Substitutions in an antibody Fv modelled against the antitoxin HipB

The surface covered by the antibody Fv on HipB, an antitoxin from Gammaproteobacteria, comprised parts of several helices and two short loop segments. Each segment carried an acidic residue next to a leucine, with further hydrophobic side chains and a lysine nearby. All structures and binding outcomes were predictions from computer-generated models of the interface, and none was measured.

Target sequence: MVITTAKMLSHVIREFRYQGDLSQTDVAKLSGTTQARISAFENEPERTKLETLFKILAGLELELIVQPRKKSSDTARSIKEPTATYDDDEAW

Starting design: VH: EVQLVQSGAEVKKPGSSVKVSCKASGYTFTSYYISWVRQAPGQGLEWMGEIEPSSGTTYYAQKFQGRVTITADESTSTAYMELSSLRSEDTAVYYCARSQTYLRLTLRYWGQGTLVTVSS VL: NFMLTQPHSVSESPGKTVTISCTRSSGNIGSDNVQWYQQRPGSAPTTVIYRNILRMSGVPDRFSGSIDSSSNSASLTISGLKTEDEADYYCQSADRSRYIAVFGGGTKLTVL

Predicted starting complex, target first:
């Protein structure tokens, strides 16, 4: 899964919490933080300190993988077929 | 509320097979694994295997490999455990338990158990 | 493969605190989550602790789980013991590389 925004990250991480049948309080206990900070991360992730993010990831046994973005350079084959040109998604 | 309701007690002869059912309710059946655990009289708990109902993928303890078959029926929200070539030492209470799909082998909800007695 | 070793039995008086140990024979206790199950006579097991420290809904806060890396063990601690706590207790972990569950041998708790 490719994650490009803080909102997308918080949504994906919340889905892992649901799959584990975990309350926000449970994640707080596992992560060594407070339920309020878990709620804040899930609702306003852009305000969350990176330290808190990595505590949440550790408590949920998740990790981040950082890799170069794939450019939308697989574009128009204008000479072989009807062009279905995708806009470059430079900021998904 | 999550419930796992198992089929009733069975008496079997050596060499036969038994098939125990486990009907799940109170949650989305395909979102969780079902484990099977047995307990011989006066003994501890012994894990037999589990199934991912969405894919039918199974995992078995080596001791039971070749004798146990675990299946699931999504349309009835029911898992089954079949143990073949029964011996007297297979006399036990057989439990199903719900396991997480993420962080697997965390058994949070248990069925009531099914006594299987193997006697000649 | 690893084993989980529990004492065969423990006993203690009502109102006191008991700790049931669960020692892992190889690898690190912290590598895989530990569950604790309570089984009263004639009944199915019930989960009291999962993921090392989390209580199941309805389990009193006098039940707690912990991990000790130095002794390579997990512990179930029951404070304020009550007679209804008399049961068999099993720890359980996973061998994720072999995708199997590993149970401890069980501990009979007697409340005298």
């Amino acid at each position: 899964m490719v994650i490009t925004t803080a909102k997308m990250l918080s949504h994906v991480i919340r889905e892992f919490r649901y799959q584990g049948d975990l309350s926000q309080t449970d994640v707080a206990k596992l992560s060594g933080t407070t339920q309020a900070r878990i709620s804040a991360f899930e609702n306003e992730p852009e305000r969350t300190k990176l330290e808190t993010l990595f505590k949440i990831l550790a408590g949920l046994e998740l990790e981040l993988i950082v890799q170069p973005r794939k450019k939308s350079s697989d574009t128009a084959r204008s000479i072989k077929e009807p062009t279905a040109t995708y806009d470059d998604d430079e900021a998904w | 509320e999550v419930q796992l309701v198992q089929s009733g007690a069975e008496v079997k002869k050596p060499g036969s097979s038994v098939k125990v059912s486990c009907k799940a309710s109170g949650y989305t059946f395909t979102s969780y694994y079902i484990s099977w655990v047995r307990q011989a009289p006066g003994q501890g708990l012994e894990w037999m295997g589990e199934i991912e109902p969405s894919s039918g993928t199974t995992y078995y303890a080596q001791k039971f490999q070749g004798r146990v078959t675990i299946t699931a029926d999504e349309s009835t929200s029911t898992a089954y455990m079949e143990l073949s070539s029964l011996r007297s030492e297979d006399t036990a209470v057989y439990y199903c338990a719900r396991s997480q799909t993420y962080l697997r082998l965390t058994l949070r909800y248990w069925g009531q158990g099914t006594l299987v007695t193997v006697s000649s | 493969n690893f084993m989980l070793t529990q004492p065969h039995s423990v006993s203690e008086s009502p109102g006191k605190t008991v700790t049931i140990s669960c020692t892992r024979s190889s690898g690190n206790i912290g590598s895989d989550n530990v569950q604790w199950y309570q089984q009263r006579p004639g009944s199915a097991p019930t989960t009291v602790i999962y993921r090392n420290i989390l209580r199941m809904s309805g389990v009193p806060d006098r039940f707690s789980g912990s991990i000790d890396s130095s002794s390579n063990s997990a512990s179930l601690t029951i404070s304020g013991l009550k007679t209804e706590d008399e049961a068999d207790y099993y720890c359980q972990s996973a061998d994720r590389s072999r995708y199997i569950a590993v149970f401890g041998g069980g501990t009979k708790l007697t409340v005298l």

Residues were numbered sequentially along each chain, not by an antibody scheme. In the starting design, heavy R98 and R108 formed salt bridges with target D21, while light R51 and R96 did the same with target E61. Heavy Y102 lay against target F16 and L62, and light I53 and L54 covered target K29 and L30.

The first design combined T to I at heavy position 106, R to L at heavy position 108 and D to E at light position 32. In this variant, predicted binding was stronger than in the starting design. Heavy L108 simply rested against target D21, giving up the arginine's salt bridge and its hydrogen bonds to the backbone of target G20 and D21. Nearby, heavy Y32 and T101 gained contacts with target Q19, and heavy Q100 with target G20. The other two substituted positions had no stable target contact before or after. The smaller leucine may have let the heavy loops settle closer, although its effect was not isolated. All three substitutions were carried forward as the running best.

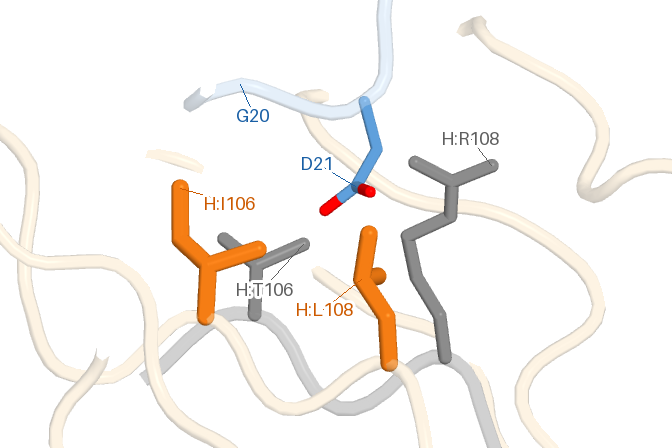
R to L at heavy position 108 and T to I at heavy position 106 are shown with target G20 and D21, with old side chains in gray, new ones in orange and target residues in blue. These views use one predicted model apiece and draw its polar contacts as dashes; the text goes by what most predictions agree on, which may be fewer bonds.

With Q to N at heavy position 100, predicted binding deteriorated relative to the running best. The glutamine had lain against target G20 and hydrogen-bonded to its backbone and to target D21. Asparagine bonded to the backbone of target Q19 instead, and heavy T101 lost its hydrogen bond to that residue. Shorter by one methylene group, the side chain probably could not bring its amide to the original partners.

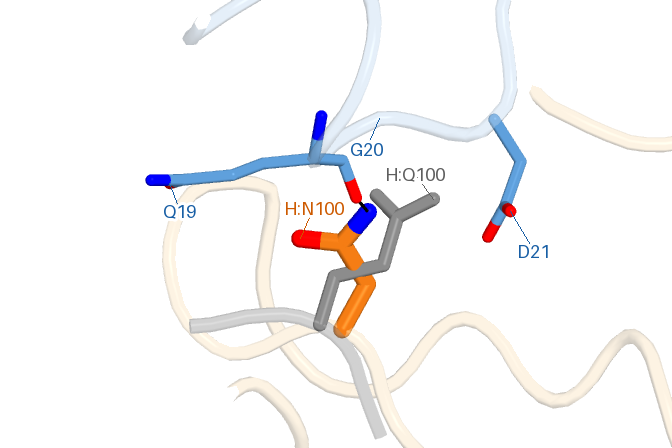
Q to N at heavy position 100 is shown with target Q19, G20 and D21.

For S to T at heavy position 99, there was reason to expect weaker binding. Neither residue made a stable contact with the target, so the contacts did not explain the result. The branched threonine may have disturbed the shape of heavy CDR3.

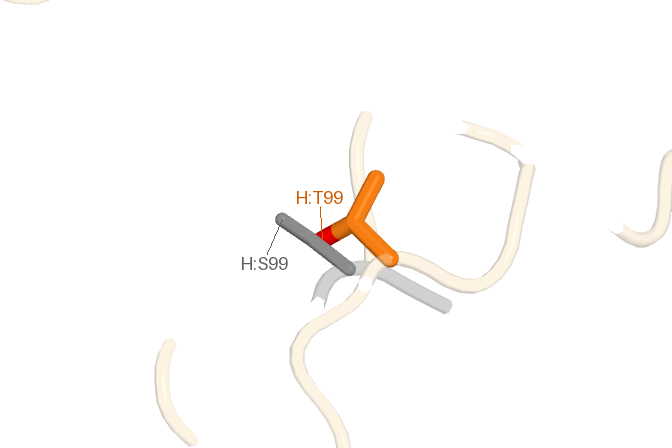
S to T at heavy position 99 is shown, with no target residue near enough to draw.

The finding for Y to A at heavy position 33 was that predicted binding improved. Neither side chain engaged the target consistently, and the only contact change, loss of the hydrogen bond from heavy T101 to target Q19, offered no explanation. Removing a bulky ring might have eased crowding among the binder's loops. The alanine became part of the running best.

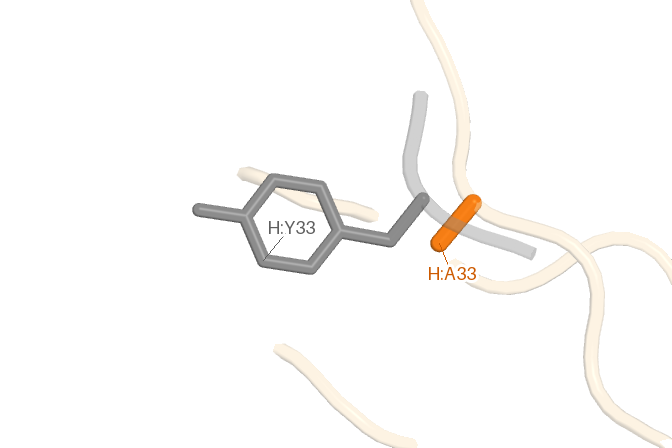
Y to A at heavy position 33 is shown, with no target residue near enough to draw.

The next design paired Y to F at heavy position 102 with I to L at light position 53, and its modelled interaction with the target suffered greatly. Phenylalanine kept the ring contacts with target F16 and L62 but lost the one with target Q19. Lacking a hydroxyl, it also lost the hydrogen bond to the backbone of target L60. Light L53 only grazed target K29, whereas isoleucine had sat against target L30. Either the missing polar anchor or the poorer hydrophobic fit could have been responsible.

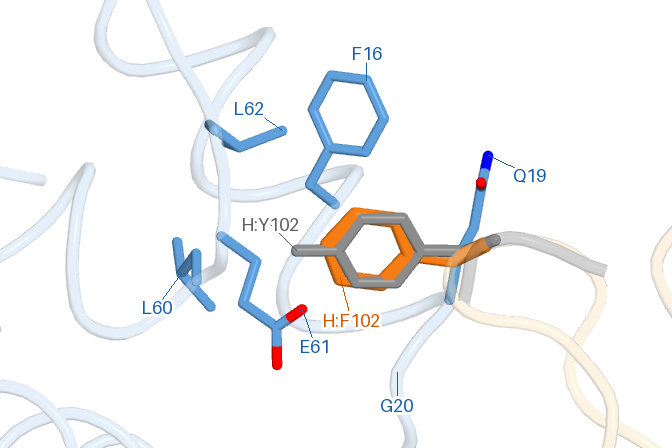
Y to F at heavy position 102 is shown with target F16, Q19, G20, L60, E61 and L62.

Upon T to V at heavy position 101 and Y to F at heavy position 109, the complex was predicted to form more readily. Heavy position 101 had no stable target contact with either residue, and both rings at heavy position 109 merely brushed target D21. The contacts thus left the gain unexplained. Each substitution removed a hydroxyl that had no partner on the target, which may have lowered the cost of shedding water on binding. Both were retained in the running best.

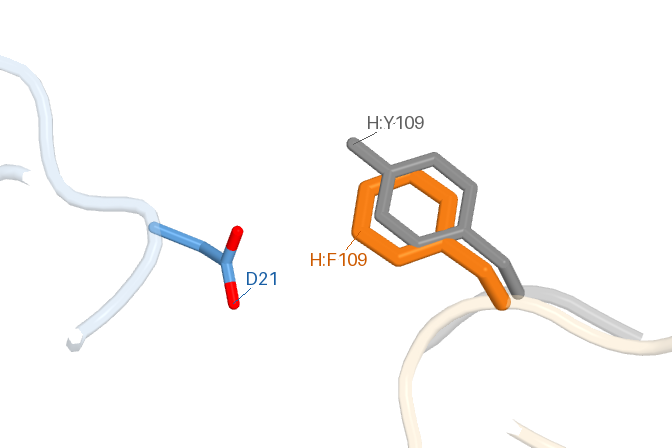
Y to F at heavy position 109 is shown with target D21.

In the variant with S to K at heavy position 31 and A to Y at heavy position 33, computed binding was far weaker than in the running best. The lysine formed a salt bridge with target E15 where serine had made no lasting contact. The restored tyrosine still did not engage the target, and heavy Y102 lost its contact with target Q19. Because alanine had already outperformed tyrosine as a single substitution, the reversal probably contributed to the loss. The lysine's own effect was unknown, but its new salt bridge did not rescue the design.

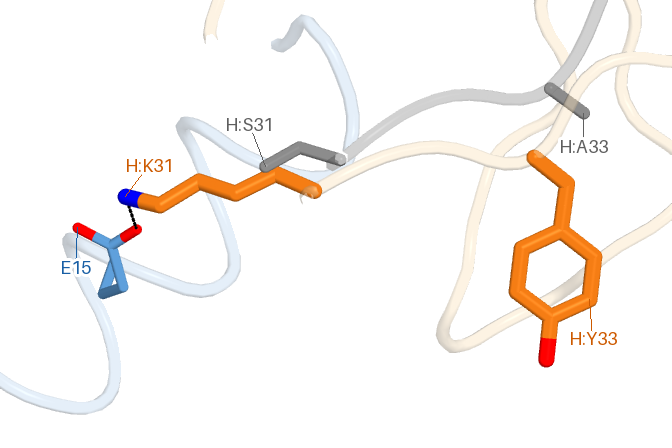
S to K at heavy position 31 and A to Y at heavy position 33 are shown with target E15.

With R to Y at light position 51, predicted binding deteriorated sharply. The arginine had formed a salt bridge with target E61 and a hydrogen bond to the backbone of target G59. Tyrosine exchanged these for packing against target L22 and L30. Across the interface, heavy Y32 lost contacts with target Y18 and Q19, and heavy Q100 lost its hydrogen bond to target G20. This site appeared to need a long, positively charged hydrogen-bond donor more than extra hydrophobic surface.

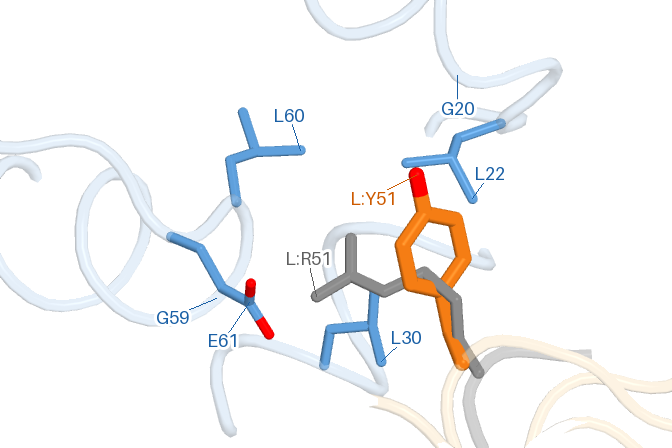
R to Y at light position 51 is shown with target G20, L22, L30, G59, L60 and E61.

R to K at heavy position 98, together with I to V at light position 53, gave reason to expect much weaker binding. Lysine preserved the salt bridge with target D21. Valine left target L30 for target K29, touching it and forming a backbone hydrogen bond. Heavy Y32 shifted its packing from target Q19 to D21, and light R51 gained packing against target E61. Meanwhile, heavy Y102 lost contact with target L62, and light Y50 lost a hydrogen bond to target D26. The two effects could not be separated, though both this replacement of light I53 and the earlier one gave up target L30.

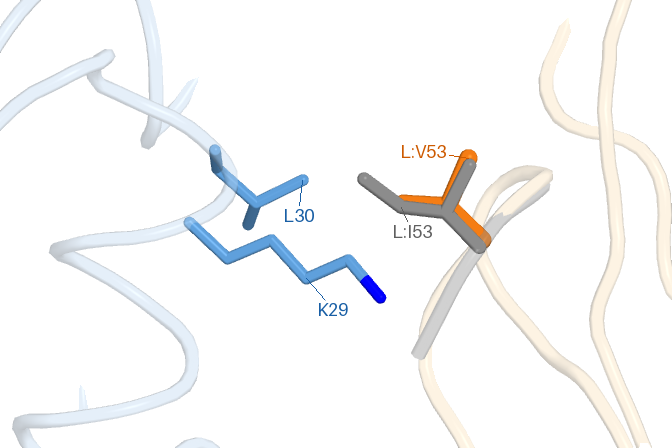
I to V at light position 53 is shown with target K29 and L30.

Another design carried Y to W at heavy position 32, N to Y at light position 33 and R to V at light position 51. Its predicted interaction with the target suffered severely. In the running best, heavy Y32 had hydrogen-bonded to the backbone of target Y18 and Q19, while light N33 and R51 had both held target E61. The variant could not be placed reliably on the target, so its contacts were unknown. Disturbing polar anchors on both chains at once was a plausible cause.

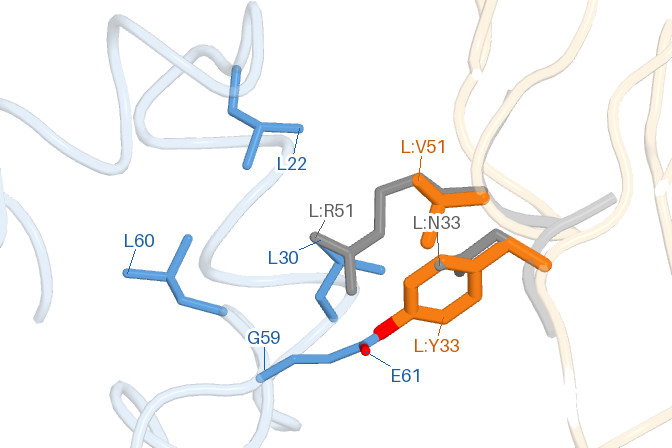
R to V at light position 51 and N to Y at light position 33 are shown with target L22, L30, G59, L60 and E61, with the variant overlaid on the earlier design's pose.

Upon R to N at heavy position 98, the complex was expected to form far less readily. The short, neutral asparagine made no stable target contact, so the salt bridge with target D21 disappeared. The binder also shifted on the target. Heavy Y32 traded contacts with target Y18 and Q19 for a hydrogen bond to target D21, and light Y50 lost its bond to target D26. This single substitution suggested that the charge pair helped hold the whole Fv in position.

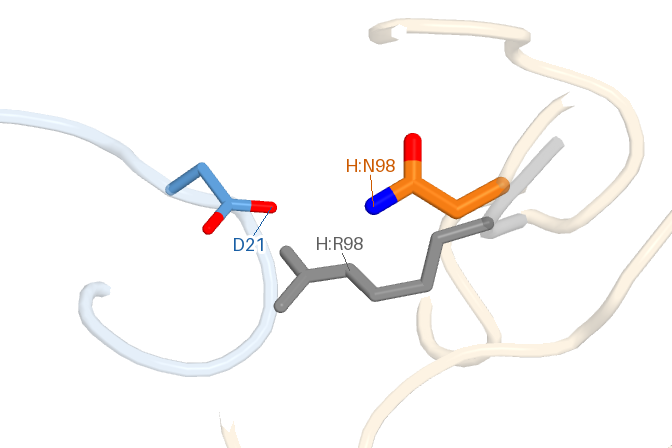
R to N at heavy position 98 is shown with target D21.

In the variant with E to D at heavy position 52 and I to T at heavy position 106, modelled binding was much weaker than in the running best. Neither position touched the target consistently, before or after. Even so, heavy Y32 lost contacts with target Y18 and Q19, and light Y50 lost its bond to target D26, while light R51 gained contact with target L30. An indirect effect on loop conformation seemed likely, but it could not be assigned to either substitution.

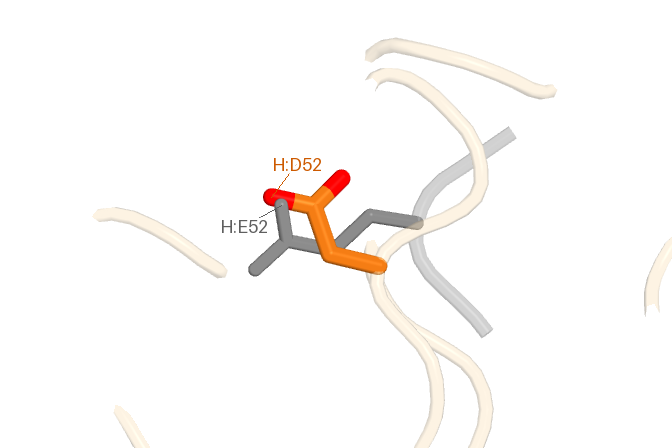
E to D at heavy position 52 is shown, with no target residue near enough to draw.

With L to N at heavy position 108 and R to I at light position 51, predicted binding deteriorated greatly. Heavy N108 hydrogen-bonded to target D21, against which leucine had packed. Light I51 leaned on target L30 but lacked the arginine's bonds to target G59 and E61. Heavy Y32 again moved toward target D21, heavy Y102 gained contact with target G20, and light Y50 lost its bond to target D26. As with tyrosine at light position 51, hydrophobic contact seemed a poor replacement for the arginine's polar bonds, although heavy N108 may have added to the loss.

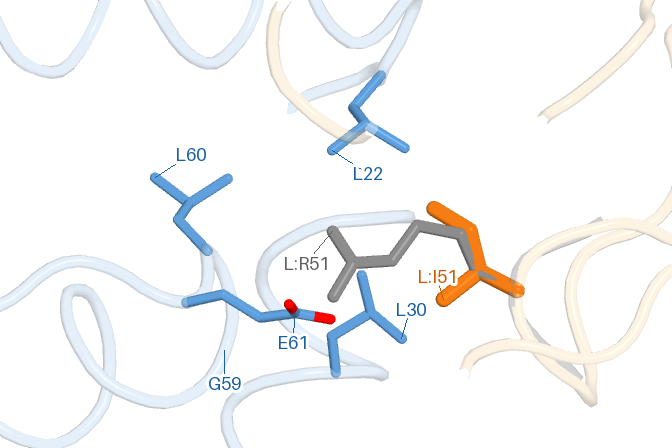
R to I at light position 51 is shown with target L22, L30, G59, L60 and E61.

The combination of Q to N at heavy position 100, N to D at light position 28 and R to S at light position 98 was expected to make binding far weaker. Heavy N100 again exchanged target G20 and D21 for the backbone of target Q19. Neither light position had a stable target contact in either form. The loss exceeded that seen earlier with heavy N100 alone, so the light substitutions may have contributed, perhaps by making the binder more negative opposite an acidic site.

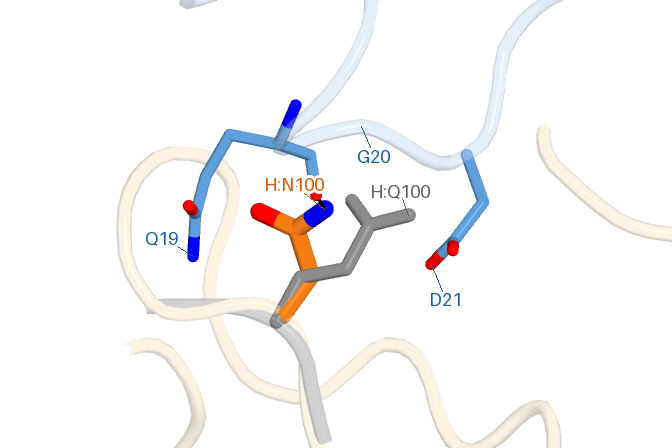
Q to N at heavy position 100 is shown in this combined design with target Q19, G20 and D21.

The finding for F to K at heavy position 109 was that predicted binding deteriorated. Phenylalanine had only skimmed target D21, and lysine made no stable contact despite its complementary charge. Heavy Y32 lost its packing against target Q19 and engaged target D21 instead. The aromatic ring may have served mainly to support neighbouring binder residues.

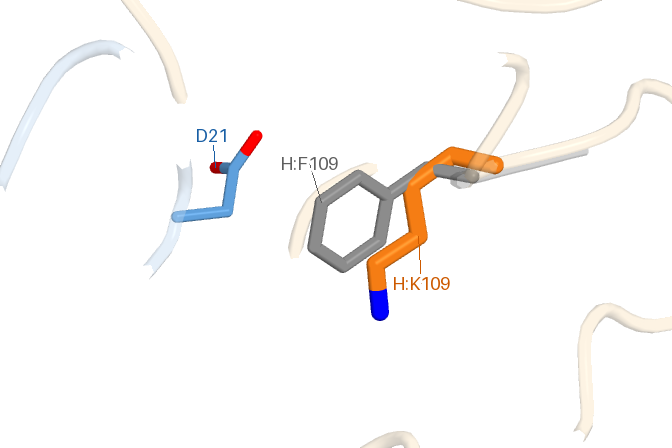
F to K at heavy position 109 is shown with target D21.

The best design overall was the sixth, which had a confidently modelled interface and was predicted to bind far better than the start. Its heavy chain carried Y to A at position 33, T to V at position 101, T to I at position 106, R to L at position 108 and Y to F at position 109. Its light chain carried D to E at position 32.

Final design: VH: EVQLVQSGAEVKKPGSSVKVSCKASGYTFTSYAISWVRQAPGQGLEWMGEIEPSSGTTYYAQKFQGRVTITADESTSTAYMELSSLRSEDTAVYYCARSQVYLRLILLFWGQGTLVTVSS VL: NFMLTQPHSVSESPGKTVTISCTRSSGNIGSENVQWYQQRPGSAPTTVIYRNILRMSGVPDRFSGSIDSSSNSASLTISGLKTEDEADYYCQSADRSRYIAVFGGGTKLTVL

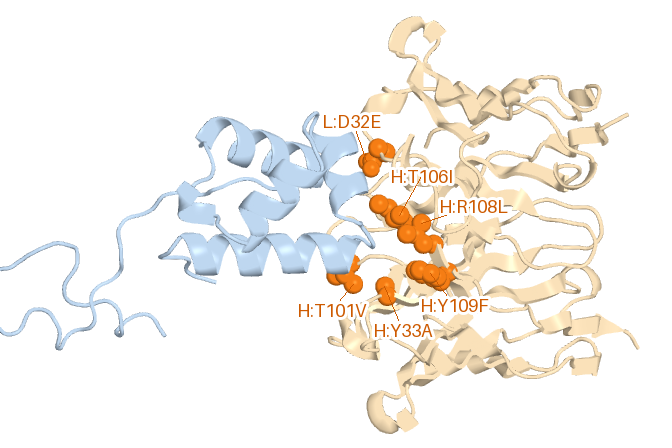
The whole final complex is shown with the target in pale blue, the binder in pale orange and the side chains that differ from the start as orange spheres.

Overall, the predictions favored a binder that met each acidic target loop with arginine: heavy R98 at target D21, and light R51 at target E61, accompanied there by light R96 and N33. They also favored the reach of glutamine at heavy position 100. Less directly, the combined substitutions supported tyrosines at heavy positions 32 and 102, which both packed against the target and bonded to its backbone, and isoleucine at light position 53 against target L30. Around these anchors, the preferred side chains were small at heavy positions 33 and 99 and, as a group, nonpolar at heavy positions 101, 106, 108 and 109. The predictions argued against trading the anchoring arginines for neutral residues, shortening side chains that reached the target backbone, and assuming that an added positive charge would help or that a position without target contacts could be changed freely.